# Mutating a minibinder against a Methylophaga zinc-finger protein

The target is a transcription factor zinc-finger domain-containing protein from Methylophaga.

Target sequence: MSDKCKCMKPPFFYLDFDSIDIGEDGLGEITVDTCKRCGTKWIKYLIEEPQLTKSGRWWRALIGKNEENKISANTPKTYIENQDWCFVGGSYFDGEVHKKERPICIH

Starting binder: QSLFDEMKDRVRGNPAAAEFVERMRRRFLRELEREGIDPATVTRADALAFLQETYGGNEDFARLMRLAYN

Folding the sequences together gives this model.
């Protein structure tokens, strides 16, 4: 993982990642996105009420080296909330992506 | 060509719209999996009906549809 890689800064484009669906935990959807350029892995957690305009919100955090085994549909919220920082984004057209440092509160 | 591939082609050059289509595609696939439906049996009309039922009333969806289909 490289601090210089494109995947370390917004905007993020789905075509830059190989994405694997992990499942959902009853509140949100989990994917693991592997950067095609540098191989860095990210967990992405998305909560959405599709019927409601601008309801979508997501968190994207680095998956630490040797921590892939901690990623499951059962614990994605806890994993992200325990990171020092993550990216947060929202609505399809109107959400800006910003960096959030602790405390990270997924709701 | 799937409905989602068609939509991505039509909104090419608008990254936010393309991200929206990809998010809808993933949700649709999760719904098929939950229902035990083989994706190979799904028609364009089935996918469109799902989108209208799921995202109907969402103004972001209406905007996306205008971008893709005018």

All structures and binding effects described here are computed, not measured.

## Trial 1: E22V/R27Y/D60W

E22V/R27Y/D60W is predicted to hurt binding badly relative to the starting design, the initial reference. The variant has no reliable pose. It gives up the salt bridges from binder Arg27 to target Glu29 and Glu48, which tyrosine cannot form, and alters residues that touch target Tyr14 and Phe93, so the cause is not isolated.

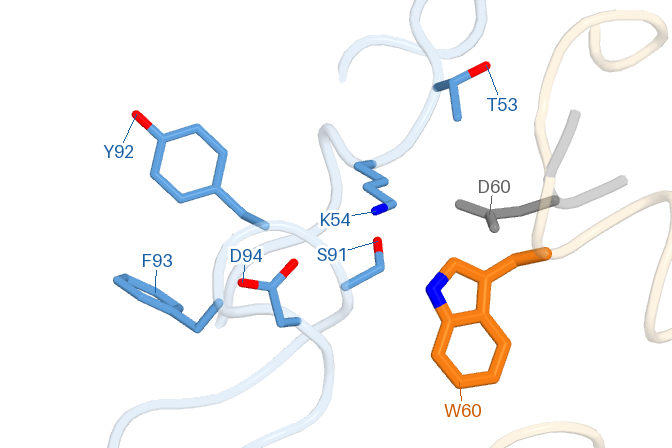
D60W near target Lys54, Phe93 and Asp94, with the old side chain gray, the new one orange and target residues blue. Throughout, dashed lines are the polar contacts of just the one model drawn; only those that persist from model to model count as bonds in the text.

## Trial 2: E19R/R23F/E59R

Between E19R/R23F/E59R and the reference, the predicted advantage lies heavily with the reference. In the reference, binder Glu19 lies against target Phe13 and Tyr14 and hydrogen-bonds to the latter's backbone, while binder Arg23 meets target Leu46 and Tyr92, and binder Glu59 meets target Thr53. Two charge reversals may be too disruptive, but the variant's placement is uncertain.

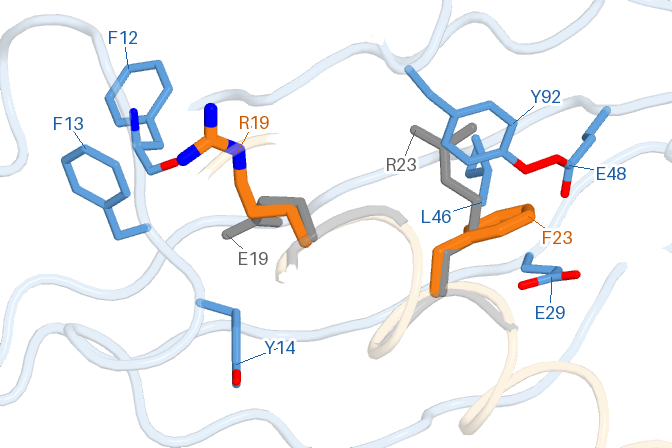
R23F and E19R overlaid on the earlier pose, near target Phe13, Tyr14, Leu46 and Tyr92.

## Trial 3: N58Y

With N58Y, predicted binding falls sharply. Binder Asn58, in a loop, hydrogen-bonds to the backbone of target Pro50 and Leu52. Tyrosine instead meets target Phe12, Phe13, Tyr14 and Lys44 in a different pose, suggesting that the small amide helps set the binder's orientation.

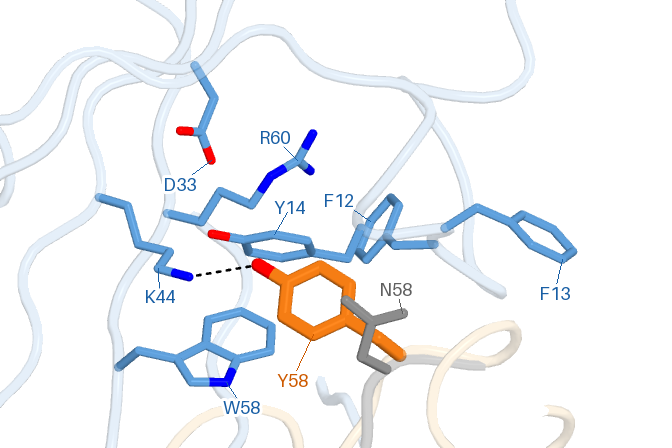
N58Y near target Phe12, Phe13, Tyr14 and Lys44, with the old binder overlaid on the new pose.

## Trial 4: A18V/R30L/L67Q

After A18V/R30L/L67Q, the binder is expected to lose much of its affinity. Leucine cannot reproduce the salt bridges from binder Arg30 to target Asp21 and Glu29, and glutamine replaces a hydrophobic contact with target Phe93. Either could matter, though the model finds no dependable arrangement.

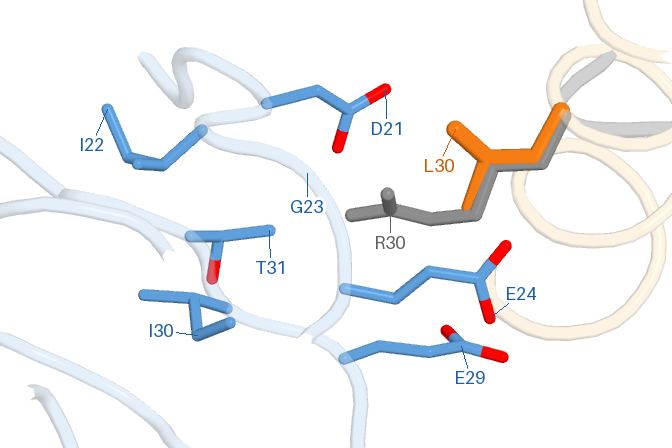
R30L overlaid on the earlier pose, near target Asp21, Gly23 and Glu29.

## Trial 5: F20M

Modelled binding with F20M is better than that of the reference. Binder Phe20, in helix 2, touches target Tyr92 and Phe93, whereas methionine keeps only Tyr92. Binder Asp60 also no longer sits close to the like-charged target Asp94. A flexible side chain may let the helices settle more comfortably against this aromatic loop. This variant becomes the reference.

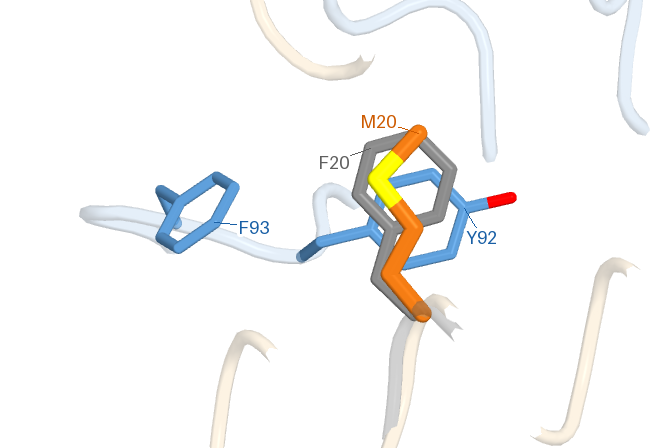
F20M beside target Tyr92 and Phe93.

## Trial 6: P15H/E19R/E59M

P15H/E19R/E59M appears, in the prediction, to weaken binding greatly, and leaves the pose unresolved. Binder Pro15 rests on target Phe13 in the reference. As in trial 2, binder Glu19 and Glu59 change together, so the backbone hydrogen bond to target Tyr14 is only one candidate explanation.

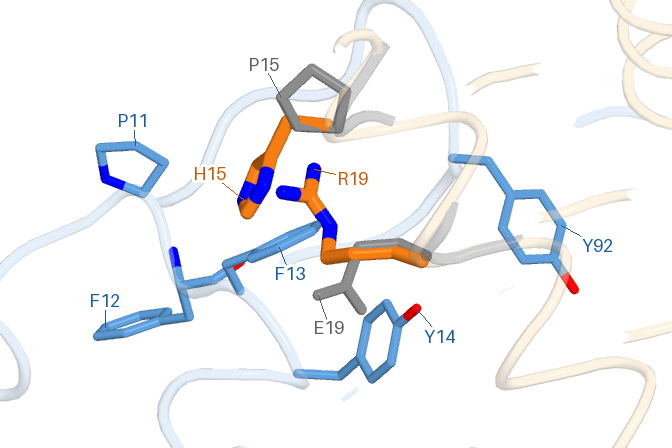
E19R and P15H overlaid on the earlier pose, near target Phe13 and Tyr14.

## Trial 7: E59D/R63L/L64A

Set against the reference, E59D/R63L/L64A is at a large computed disadvantage, with no trustworthy pose. All three mutations lie in binder helix 4, where Arg63 touches target Phe93 and pairs with target Asp94. Leucine forfeits that pairing, a plausible contributor to the loss.

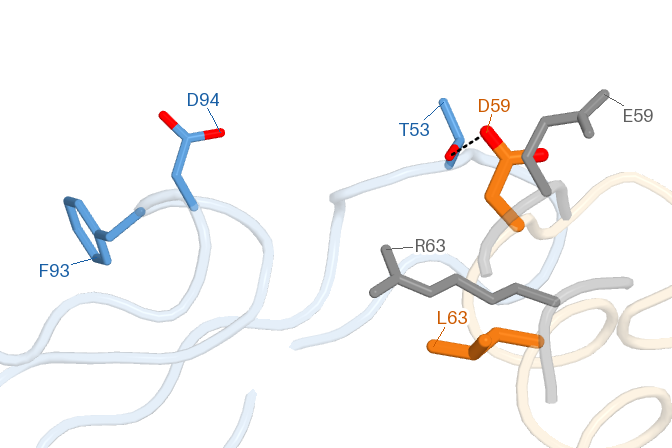
E59D and R63L near target Thr53, Phe93 and Asp94.

## Trial 8: D5E/A18E/R23V

Predicted binding drops steeply with D5E/A18E/R23V. Binder position 5 makes no lasting contact, and binder Val23 keeps the arginine's contacts with target Leu46 and Tyr92. Binder Glu18, however, loses the alanine's contact with target Phe13. Neighbouring Glu19 also leaves that ring and the target Tyr14 backbone, pairing with target Lys44 instead. An added charge beside the aromatic patch may be responsible.

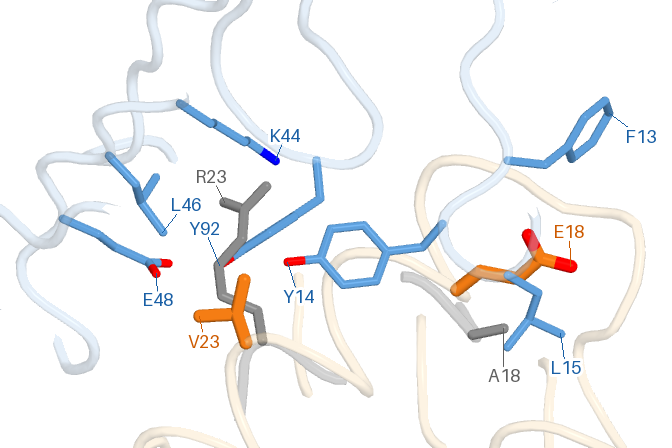
R23V and A18E near target Phe13, Tyr14, Leu46 and Tyr92.

## Trial 9: K8R/M20V/R63I

A large loss of affinity is expected after K8R/M20V/R63I. Binder Lys8 touches target Tyr14 in the reference. Valine at binder position 20 may be too short to reach target Tyr92, and isoleucine cannot pair with target Asp94, but no credible pose emerges to distinguish these effects.

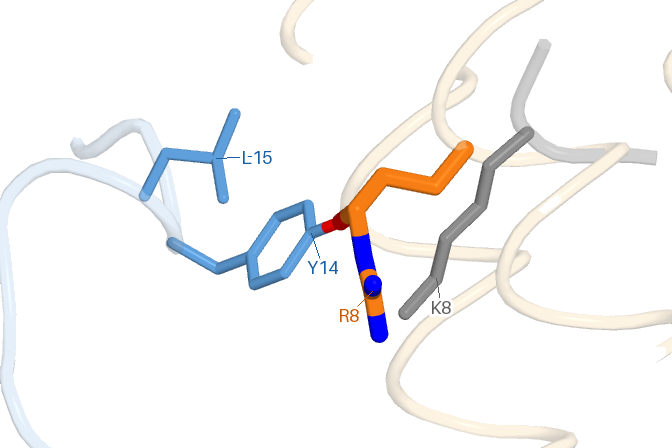
K8R near target Tyr14 and Leu15.

## Trial 10: N58T

Computed binding with N58T is far worse than that of the reference, and the binder cannot be placed reliably. Threonine is polar but shorter and branched, so it may miss the hydrogen bond that binder Asn58 makes to the target Pro50 backbone. Together with N58Y, this suggests a requirement for asparagine's particular geometry.

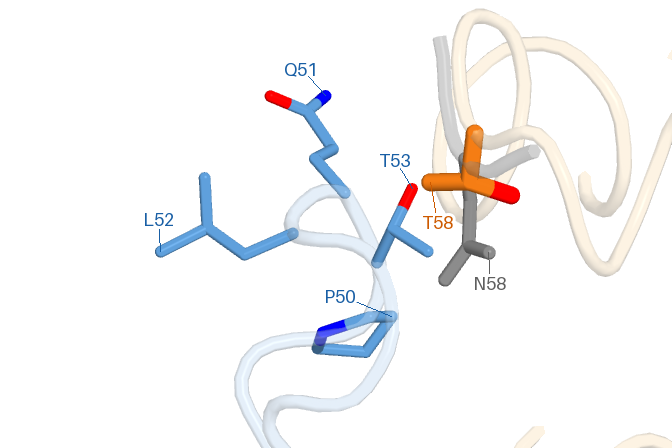
N58T overlaid on the earlier pose, beside target Pro50 through Thr53.

## Trial 11: E22N/R26Q/R30H

E22N/R26Q/R30H looks very damaging to predicted binding. The pose shifts, and binder Asn22 and Gln26 make no persistent contacts. Binder His30 hydrogen-bonds to target Glu48 in place of the arginine's salt bridges to target Asp21 and Glu29, probably a poor exchange.

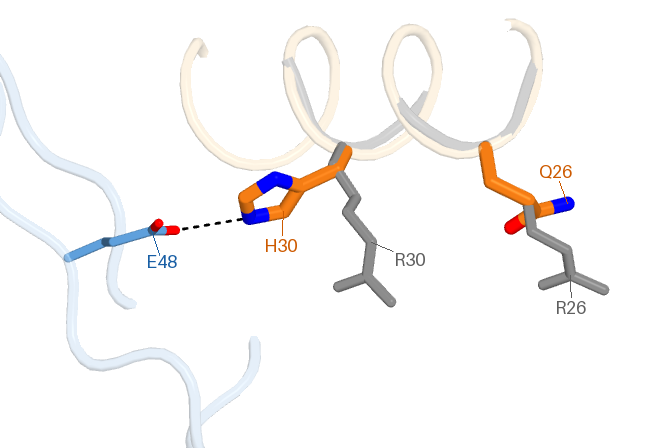
R30H and R26Q with target Glu48, the old binder overlaid on the new pose.

## Trial 12: A18I/R30E/T54V

The comparison of A18I/R30E/T54V with the reference strongly favors the reference in the model. Binder Ala18 and Thr54 ordinarily touch target Phe13 and Pro50, respectively. The variant's pose is uncertain, but glutamate at binder position 30 would face the acids that arginine pairs with, making repulsion a likely factor.

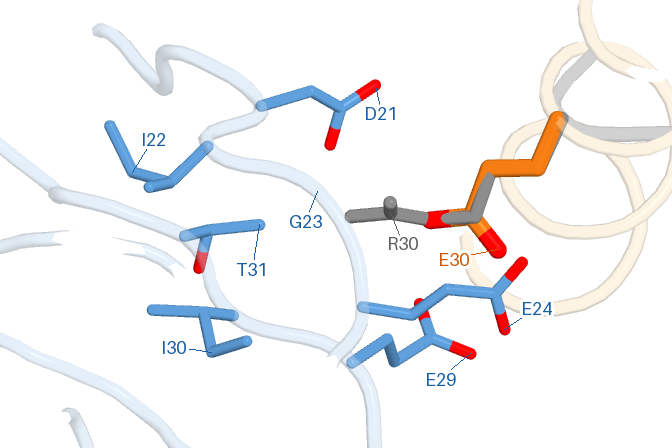
R30E overlaid on the earlier pose, near target Asp21, Glu24 and Glu29.

## Trial 13: P15R/A18L/E53K

With P15R/A18L/E53K, predicted binding goes up. Binder Arg15 and Leu18 both retain contact with target Phe13, and their longer side chains may cover the ring better. Binder Lys53 hydrogen-bonds through its backbone to target Gln51, which the glutamate only grazes. No mutation can be credited alone, and all three enter the reference.

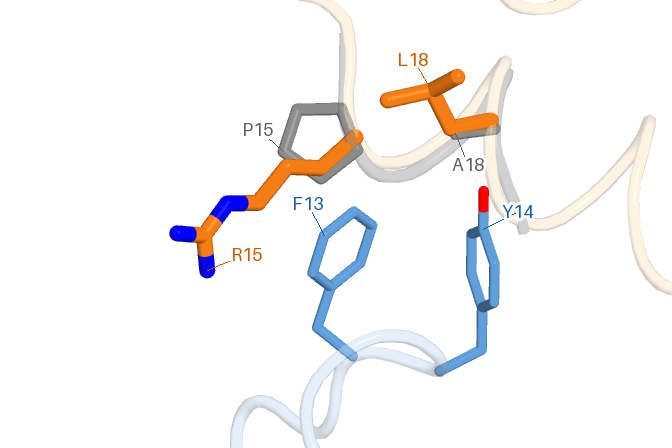
A18L and P15R beside target Phe13 and Tyr14.

## Trial 14: R27H

After R27H, the binder is expected to have far less affinity than the reference, and it finds no convincing pose. Histidine is shorter and mostly neutral, so it is unlikely to bridge target Glu29 and Glu48 as binder Arg27 does. This single mutation supports a need for a long, positive side chain here.

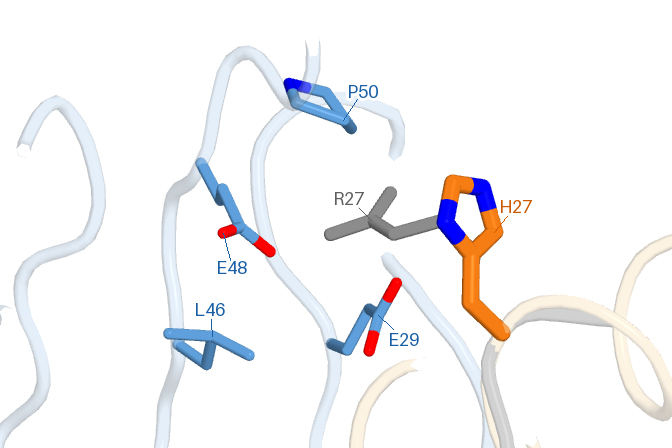
R27H overlaid on the earlier pose, near target Glu29, Glu48 and Pro50.

## Trial 15: V21I/R23V/E31Y

Predicted binding with V21I/R23V/E31Y surpasses that of the reference. Binder positions 21 and 31 make no consistent target contact before or after. Binder Val23 stays against target Leu46 and Tyr92, giving up a salt bridge to target Glu48 but removing a positive charge near target Lys44. Binder Leu18 gains target Tyr14, and binder Arg27 leaves target Pro50 to lie closer against Glu29 and Glu48.

R23V also occurs in trial 8, so its accompanying mutations or background evidently matter, and its own contribution remains uncertain. All three mutations are carried forward.

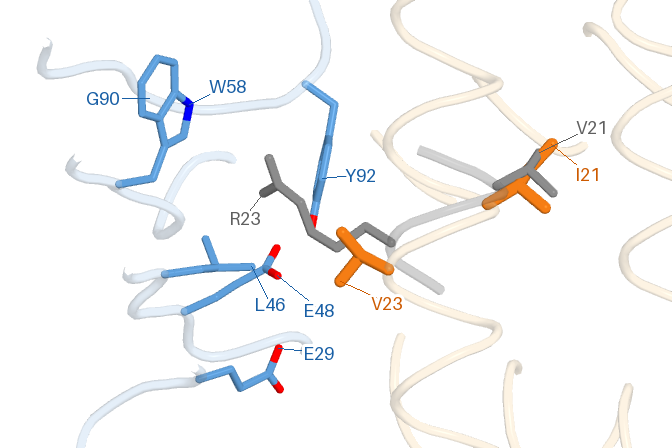
R23V and V21I with target Leu46, Glu48 and Tyr92.

## Trial 16: E19Y/R27E/R63K

E19Y/R27E/R63K is predicted to impair binding severely, leaving no well-defined complex. Binder Glu27 would confront target Glu29 and Glu48 with a like charge. Tyrosine may also disturb the hydrogen bond from binder position 19 to target Tyr14, whereas lysine at least preserves the charge facing target Asp94.

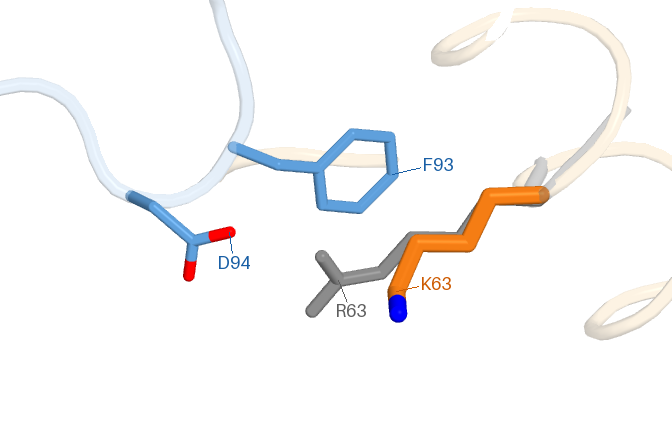
R63K overlaid on the earlier pose, near target Phe93 and Asp94.

## The resulting design

The best design comes from trial 15 and carries P15R/A18L/F20M/V21I/R23V/E31Y/E53K. It is predicted to bind far better than the starting design, with a confidently modelled interface.

Final binder: QSLFDEMKDRVRGNRAALEMIEVMRRRFLRYLEREGIDPATVTRADALAFLQKTYGGNEDFARLMRLAYN

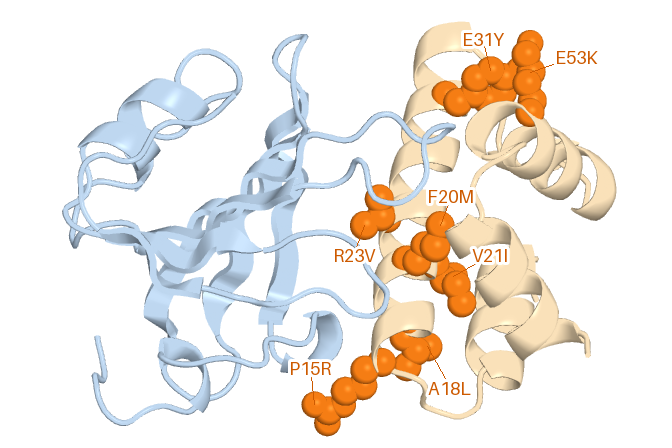
The final complex, with the target pale blue, the binder pale orange and mutated side chains as orange spheres.

## What the target asks of a binder

The predictions favor arginine at binder positions 27 and 30, facing the acidic patch of target Asp21, Glu29 and Glu48, and asparagine at position 58, bonding to the target Pro50 backbone. Single mutations support Arg27 and Asn58, while the case for Arg30 rests on combinations.

On the target's aromatic surfaces, the favored design places binder Leu18 against Phe13 and Tyr14, flexible Met20 against Tyr92, and compact Val23 against Leu46 and Tyr92. Of these, only methionine's benefit is isolated. Binder Glu19, bonded to the target Tyr14 backbone, and Arg63, meeting target Phe93 and Asp94, also appear worth keeping, although neither is tested alone.

The predictions argue against neutral or acidic replacements facing the acidic patch, against a bulky or branched residue at binder position 58, and, more tentatively, against an acid at position 18.